The starting design is a nanobody modelled against a YdhR family protein from Brenneria.

Target sequence: MAYLLQVTYRPSARQLGSTRAETFQLAQKINKIDGLIAKIWMSDPQAGLRGGTYLFDDRAHAEAWRDEVMRARTEEGATDMQAHIFEVLDDFTALTWNTPRSWVK

Starting nanobody: QVQLVESGGGLVQSGDSLRLSCTASGRTFGLNFMGWYRQAPGKRRELVADILKSGRAYYADSVKGRFTISRDNTKDTVYLQMNSLKPEDTAVYYCNAADLALFILYWGKGTQVTVSS

Co-folded model of the target and the binder:
Amino acid sequence: MAYLLQVTYRPSARQLGSTRAETFQLAQKINKIDGLIAKIWMSDPQAGLRGGTYLFDDRAHAEAWRDEVMRARTEEGATDMQAHIFEVLDDFTALTWNTPRSWVK
Amino acid sequence: QVQLVESGGGLVQSGDSLRLSCTASGRTFGLNFMGWYRQAPGKRRELVADILKSGRAYYADSVKGRFTISRDNTKDTVYLQMNSLKPEDTAVYYCNAADLALFILYWGKGTQVTVSS
Repeated sequence: MAYLLQVTYRPSARQLGSTRAETFQLAQKINKIDGLIAKIWMSDPQAGLRGGTYLFDDRAHAEAWRDEVMRARTEEGATDMQAHIFEVLDDFTALTWNTPRSWVK
Repeated sequence: QVQLVESGGGLVQSGDSLRLSCTASGRTFGLNFMGWYRQAPGKRRELVADILKSGRAYYADSVKGRFTISRDNTKDTVYLQMNSLKPEDTAVYYCNAADLALFILYWGKGTQVTVSS
């Protein structure tokens, strides 16, 4: 059974200054964290929000990552932190899953 | 906020072993990854090995079976045991650490490893 962690926040000034090259390297490492199946990277610049939606292989991995991100982002000065963990309804999700054509090479 | 200090590099002969160490200091609690990259003259920096706090490790294909990465979380230290060294392993080896929750990468100054025939 998969679990989804959704995180949103208002980023700190340091996060807004990160380079594209640094972000690609960090994404490669994030792809290796324990239990991660996928991450959807999210941004709404008009609302001043960033976030990530993470799919994990079990609840314990999702909870560990939530706790680490919430602590670290708050210490750095991000605000409006929200984090929620959901069970994935695998059967319905599978029937409605389509990969964006721009992601397939 | 994090400093990485490498040690253990040197000049050795083909077939020899070396052990690299890297100790992190400062705000080290959030370091999800520690690991090693290398850069040979005229080449791009490449991943050699990475290790998570859990102990799960990843290796470049060129070093699998010869190199072993390990981590002591109580000392904030990562080790790279390099066995059966080849001349093509000659490079500057850089310690790397990542705080993924903060999206920060830290780099050491590097240590030279030279493997002669």

Residues are numbered sequentially along each chain, not by an antibody scheme. All structures here are computed, and the effect of each change is inferred from the predicted interface rather than measured.

The nanobody sits against a largely helical surface. Its CDR3 lays L100 and F103 on a hydrophobic patch formed by the target's L26, I30, W41 and W65. Its Y37, D50 and N96 gather around the target's K29, while CDR2 meets target residues K32 to D34 and CDR1 reaches E68, R71 and E75. Each mutant is built from and compared with the working design, meaning the best one so far.

What does L52→F + N96→D + I104→G do to the starting design? Predicted affinity decreases. In CDR2, F52 extends its packing from the target's I33 to D34, and D96 turns a hydrogen bond with the target's K29 into a salt bridge. Glycine at 104, however, all but gives up the packing on the target's R14, and the binder's Y37 loses its bond to K29. These losses may outweigh the new charge pair.

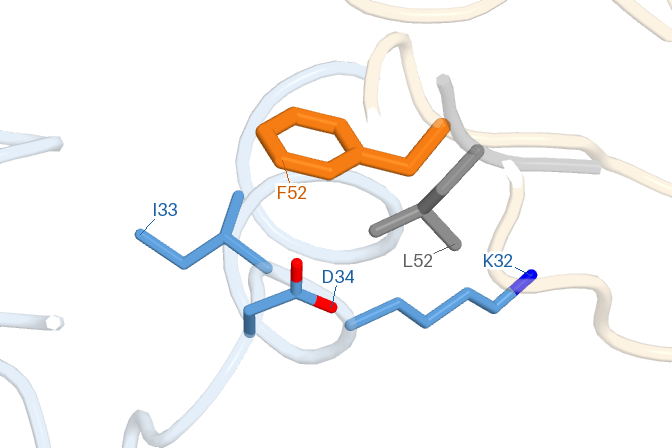
L52→F near the target's K32, I33 and D34, with the old side chain in gray, the new one in orange and target residues in blue. Here and below, any dashes link polar atoms that lie close in one sampled model; a bond that most other predictions lack is treated as absent in the text.

How does S54→T + N96→R fare? It is a far poorer predicted binder, with no reliable placement on the target. S54 had hydrogen-bonded to the target's D34, and N96 to its K29. A long, positive arginine facing that lysine is a plausible cause, though the threonine may contribute.

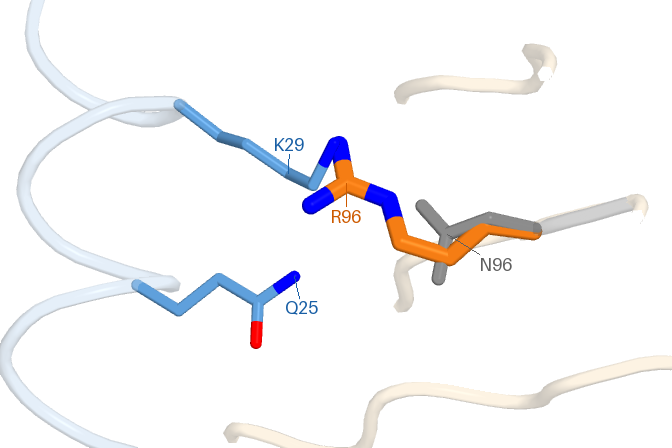
N96→R, laid onto the earlier design's pose, with the target's Q25 and K29.

What follows from L100→T + I104→L + L105→F, all in CDR3? The mutant is predicted to impair binding. Positions 104 and 105 keep their partners, but the small, polar T100 reaches the target's L26 and K29 while losing I30 and W65. The binder's F103 also leaves the target's I30 and W41, suggesting a looser fit on the hydrophobic patch.

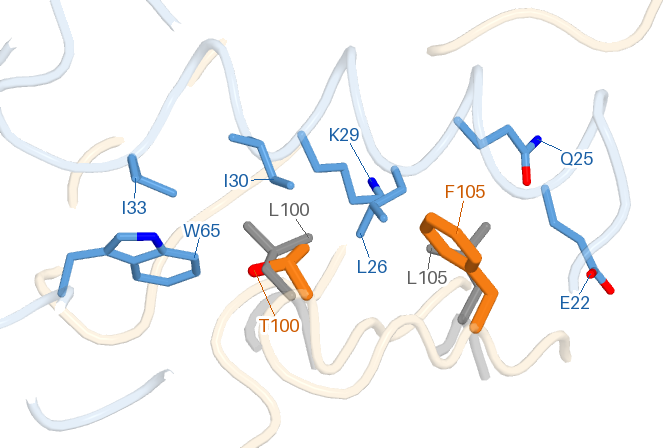
L100→T and L105→F among the target's Q25, L26, K29, I30 and W65.

What about F29→V + R56→E? Predicted affinity increases, and this becomes the working design. Both positions lose contacts: V29 in CDR1 only grazes the target's R71, and E56 in CDR2 gives up arginine's bonds to the target's K32 and D34. The benefit may lie in CDR3, where F103 gains a backbone hydrogen bond to the target's S18 and the acidic D99 no longer sits near its E68. Neither change can be credited separately.

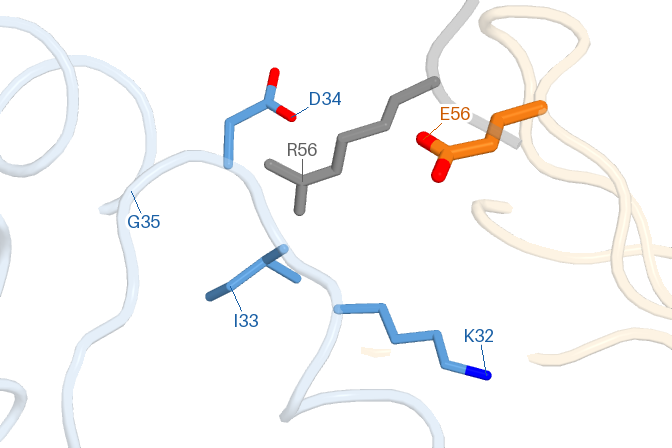
R56→E beside the target's K32, I33 and D34.

What happens with N96→Y alone? It is predicted to diminish binding. N96 makes only marginal contact with the target's K29 in the working design, whereas tyrosine both packs against it and hydrogen-bonds to it. But the binder's Y37 and A98 lose their own contacts with that lysine, so the ring seems to displace useful neighbours.

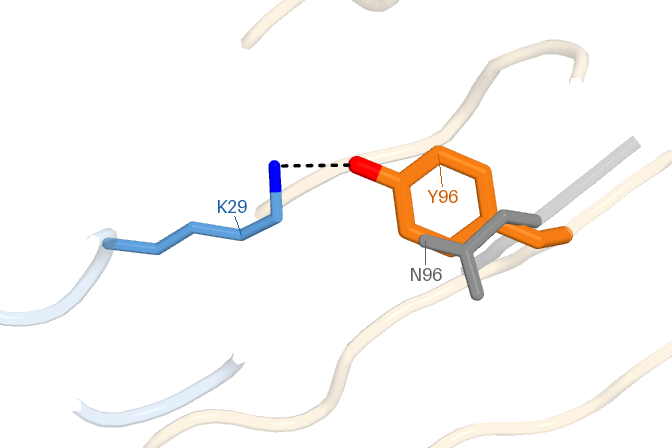
N96→Y next to the target's K29.

How does the interface respond to L100→F? Predicted affinity decreases sharply. Leucine packs on the target's K29 and I30, while phenylalanine spreads across L26, I30, W65 and V69. The nanobody shifts, and its A101 and L102 lose their packing on the target's V69 and A72. The ring probably fits only by disturbing the rest of the loop.

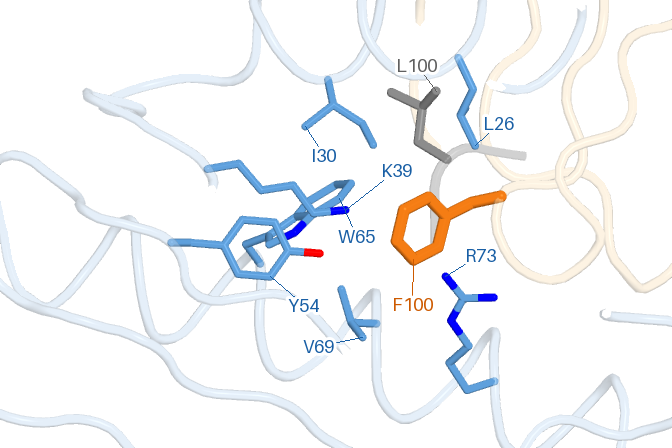
L100→F among the target's L26, I30, W65 and V69.

Where does K53→Y + I104→H + L105→V lead? It is predicted to boost binding, and all three changes are carried forward. In CDR2, Y53 packs on the target's R71, where lysine had no lasting partner and would have brought a like charge. H104 leaves the target's R14 for S18 and E22, hydrogen-bonding to the latter, and V105 adds a backbone bond to E22. The whole pose also moves, so the gain belongs to the set.

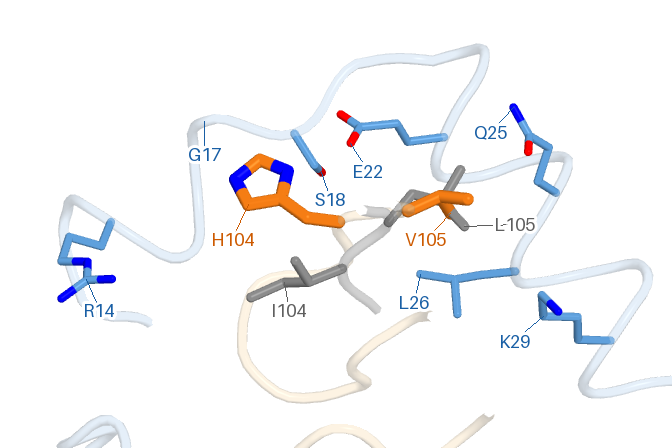
L105→V and I104→H near the target's R14, S18, E22 and Q25.

In this new pose, what does E56→S + Y58→R + L100→F give? A poorer predicted binder. S56 nearly lets go of the target's D34, whose backbone E56 now bonds to despite their like charges. R58 adds hydrogen bonds to the target backbone at K29 and K32, and F100 adds packing on its L26. Yet the binder's D50 loses its salt bridge to K29, which may cost more than these additions return.

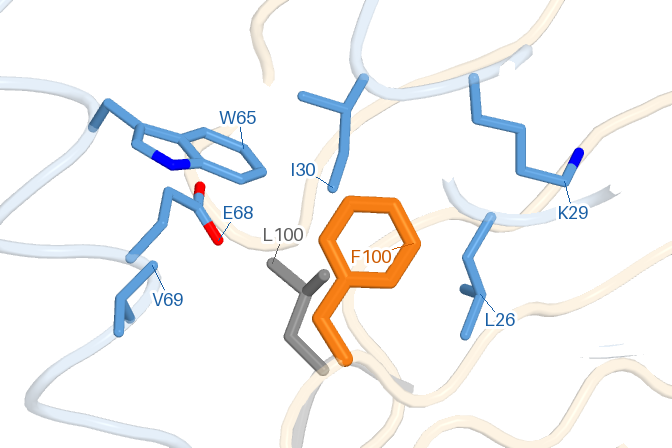
L100→F with the target's L26, K29, I30 and W65.

And L100→I by itself? Predicted affinity decreases. Leucine packs on the target's I30 and W65 and makes a backbone hydrogen bond to R73. Isoleucine keeps W65 but trades the others for L26 and V69. The two side chains are the same size, so shape appears to matter here: isoleucine branches closer to the backbone.

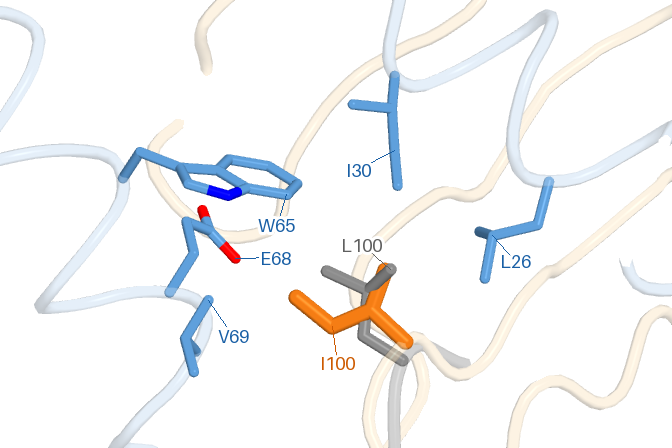
L100→I with the target's L26, I30, W65 and V69.

What is the effect of Y53→P + F103→W? The pair is predicted to diminish binding. Proline packs on the target's E68 instead of R71, and the binder's N32 and L52 lose contacts with E68. W103 keeps the target's L26 and W41 but exchanges R73 for T23 and R50. Either a stiffened CDR2 or a bulkier ring in CDR3 could be responsible.

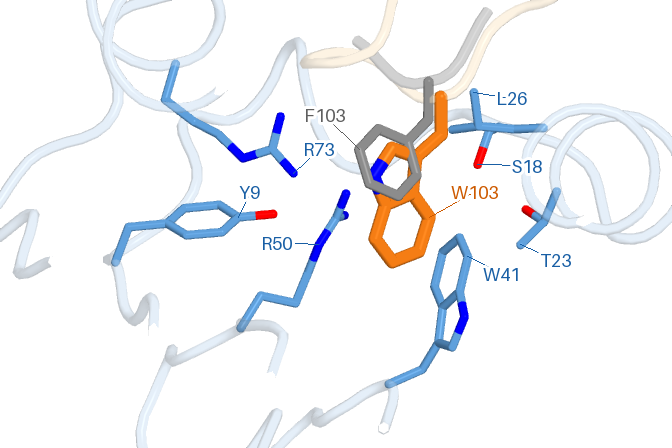
F103→W among the target's T23, L26, W41, R50 and R73.

What does D99→S do in CDR3? It is predicted to improve binding and joins the working design. Both side chains merely brush the target's L26, so direct contacts do not explain the gain. Elsewhere, framework residue W107 gains a hydrogen bond to the target's Q25. Removing the charge may help, since D99 lies near the target's E68 or E76 in several earlier models.

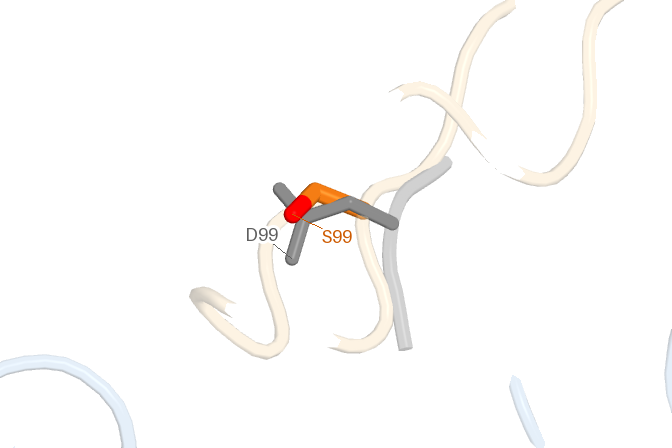
D99→S, with no target residue close enough to be drawn.

How does F33→L in CDR1 compare? It is a much poorer predicted binder. Phenylalanine spans the target's K29, I33 and W65, while leucine reaches only K29. A broad aromatic ring seems necessary to bridge the two helices here, and new contacts in CDR3 do not compensate.

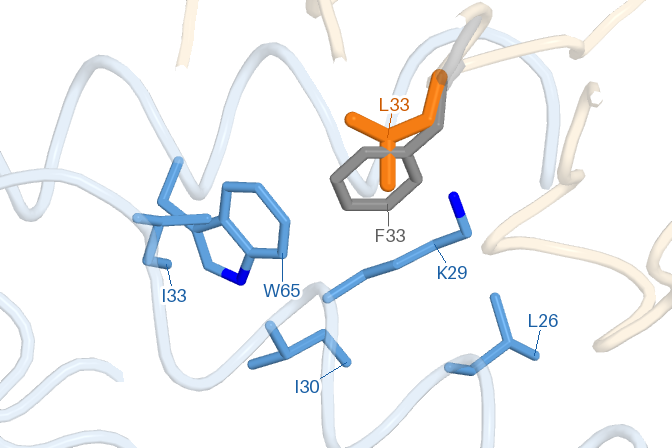
F33→L facing the target's K29, I33 and W65.

What comes of R27→H + N32→D + L102→I? Predicted affinity decreases. In CDR1, H27 loses arginine's salt bridge to the target's E76. D32 gains one to the target's R71, but replaces hydrogen bonds to E68 with a like-charge encounter. I102 keeps leucine's partners and adds the target's Q15, which makes CDR1 the likelier source of the loss.

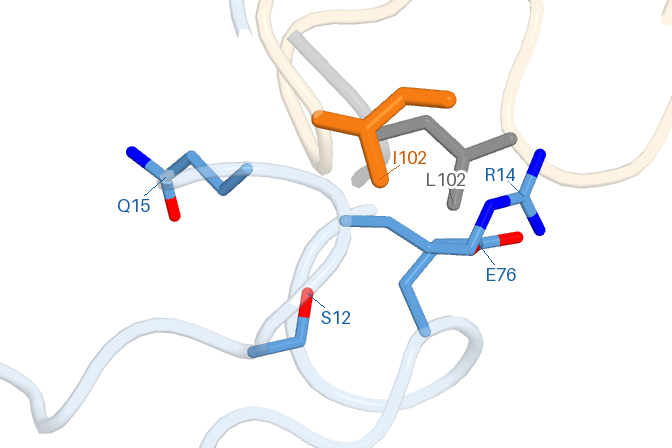
L102→I near the target's R14, Q15 and E76.

What about V29→L + L52→F + Y53→K? This mutant is predicted to impair binding severely, and no dependable pose emerges. In the working design, V29 rests on the target's T74, L52 on W65 and E68, and Y53 on R71. Crowding at 52 or a lysine facing R71 might be responsible, but there are no trustworthy new contacts to check.

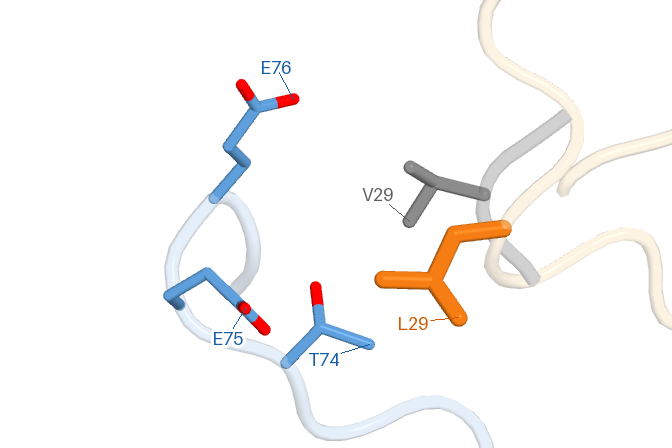
V29→L, laid onto the earlier design's pose, with the target's T74, E75 and E76.

What happens with L102→F? Predicted affinity is essentially unchanged, and leucine stays. Both side chains pack on the target's R14 and E76. These long, flexible partners can presumably make room for a ring without gaining much from it.

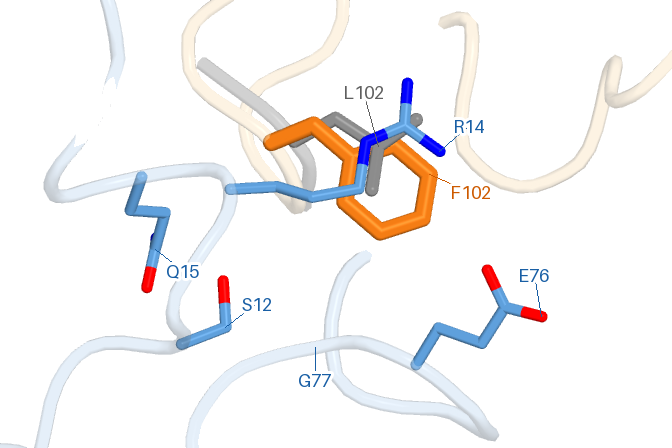
L102→F beside the target's R14 and E76.

How does N96→Q turn out? It is predicted to diminish binding. Glutamine keeps the hydrogen bond to the target's K29 and adds one to Q25. However, the binder's W107 loses its own bond to Q25, and F33 comes off the target's I33. As with tyrosine, extra reach seems to come at the expense of other residues.

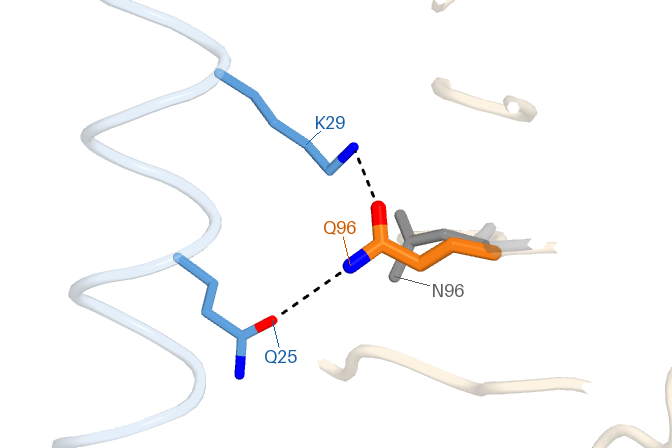
N96→Q with the target's Q25 and K29.

What does R27→Y + F33→W + Y53→L bring? Predicted binding stays about level, so the working design is retained. Y27 packs on the target's E76, giving up both the salt bridge and an unfavorable approach to R14. W33 keeps the target's K29 and W65 and swaps I33 for L26 and I30, while L53 preserves tyrosine's contacts. This fits a preference for an aromatic at 33, although gains and losses could be cancelling.

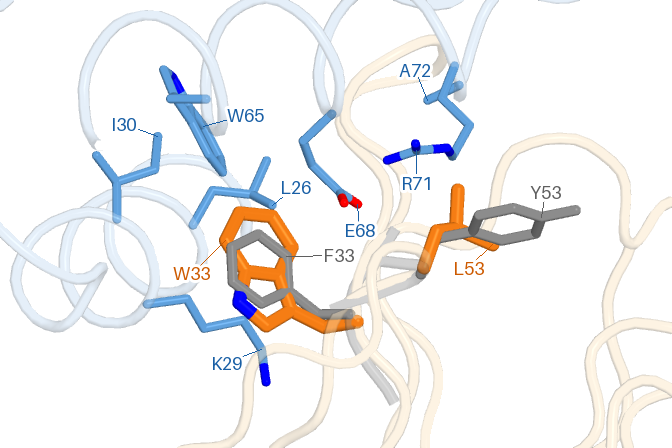
F33→W and Y53→L with the target's L26, K29, I30, W65, E68 and R71.

What is the result of F33→M + H104→D? Predicted affinity decreases steeply, and the model cannot place the nanobody with confidence. Methionine removes the ring that covered the target's K29, I33 and W65. Aspartate replaces a histidine resting on the target's S18 and may be repelled by nearby E22. Either could contribute.

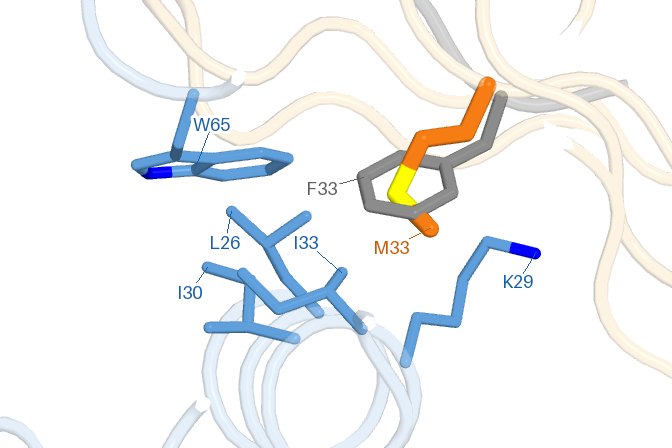
F33→M among the target's K29, I33 and W65.

And what does L52→H do? It makes a far poorer predicted binder, again without a credible pose. Leucine packs against the target's W65 and E68, and a flat, polar ring probably cannot reproduce that hydrophobic fit.

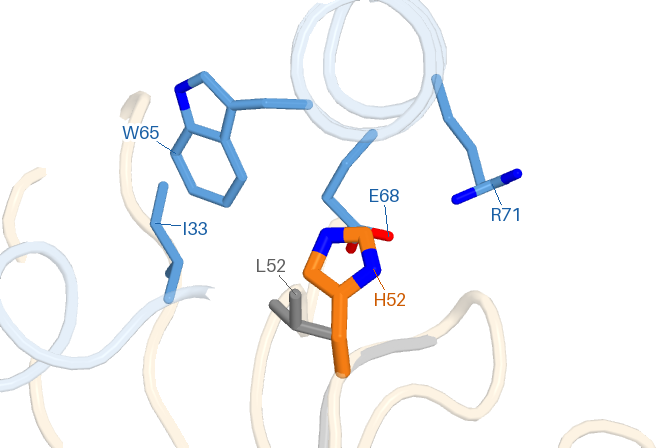
L52→H, laid onto the earlier design's pose, with the target's I33, W65 and E68.

The best design overall carries F29→V + K53→Y + R56→E + D99→S + I104→H + L105→V. It is a far better predicted binder than the start, and its interface is modelled with confidence.

Final nanobody: QVQLVESGGGLVQSGDSLRLSCTASGRTVGLNFMGWYRQAPGKRRELVADILYSGEAYYADSVKGRFTISRDNTKDTVYLQMNSLKPEDTAVYYCNAASLALFHVYWGKGTQVTVSS

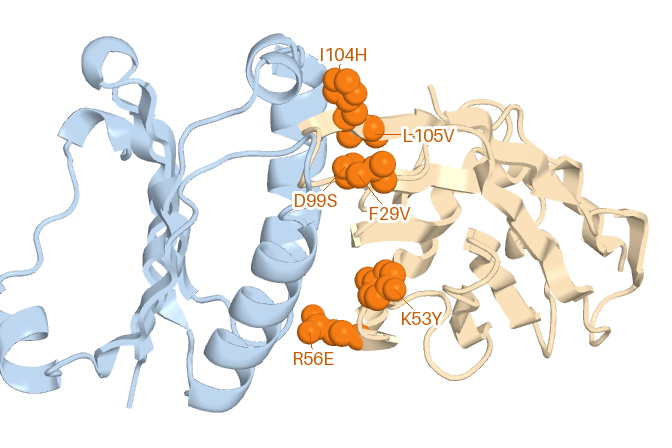
The final complex, with the target in pale blue, the binder in pale orange and side chains that differ from the start as orange spheres.

For this target, the predictions favor a closely fitted hydrophobic centre: an aromatic at binder position 33 and leucines at 52 and 100, all meeting the target's W65, with F103 against its L26 and W41. They also favor keeping the binder's Y37, D50 and compact, neutral N96 around the target's K29, and its N32 bonded to the target's E68.

Around that centre, the models prefer serine to aspartate at binder position 99. Y53 on the target's R71, H104 on S18 and V105 on E22 are favored as a group, as is the binder's V29 and E56 pair. Position 102 accepts leucine or phenylalanine.

The predictions argue against removing the ring at 33, putting a ring at 52, reshaping the leucine at 100 or lengthening the side chain at 96. They also suggest caution with like charges near the target's K29, E68 or R71, and with any new contact that displaces those a neighbouring residue already makes.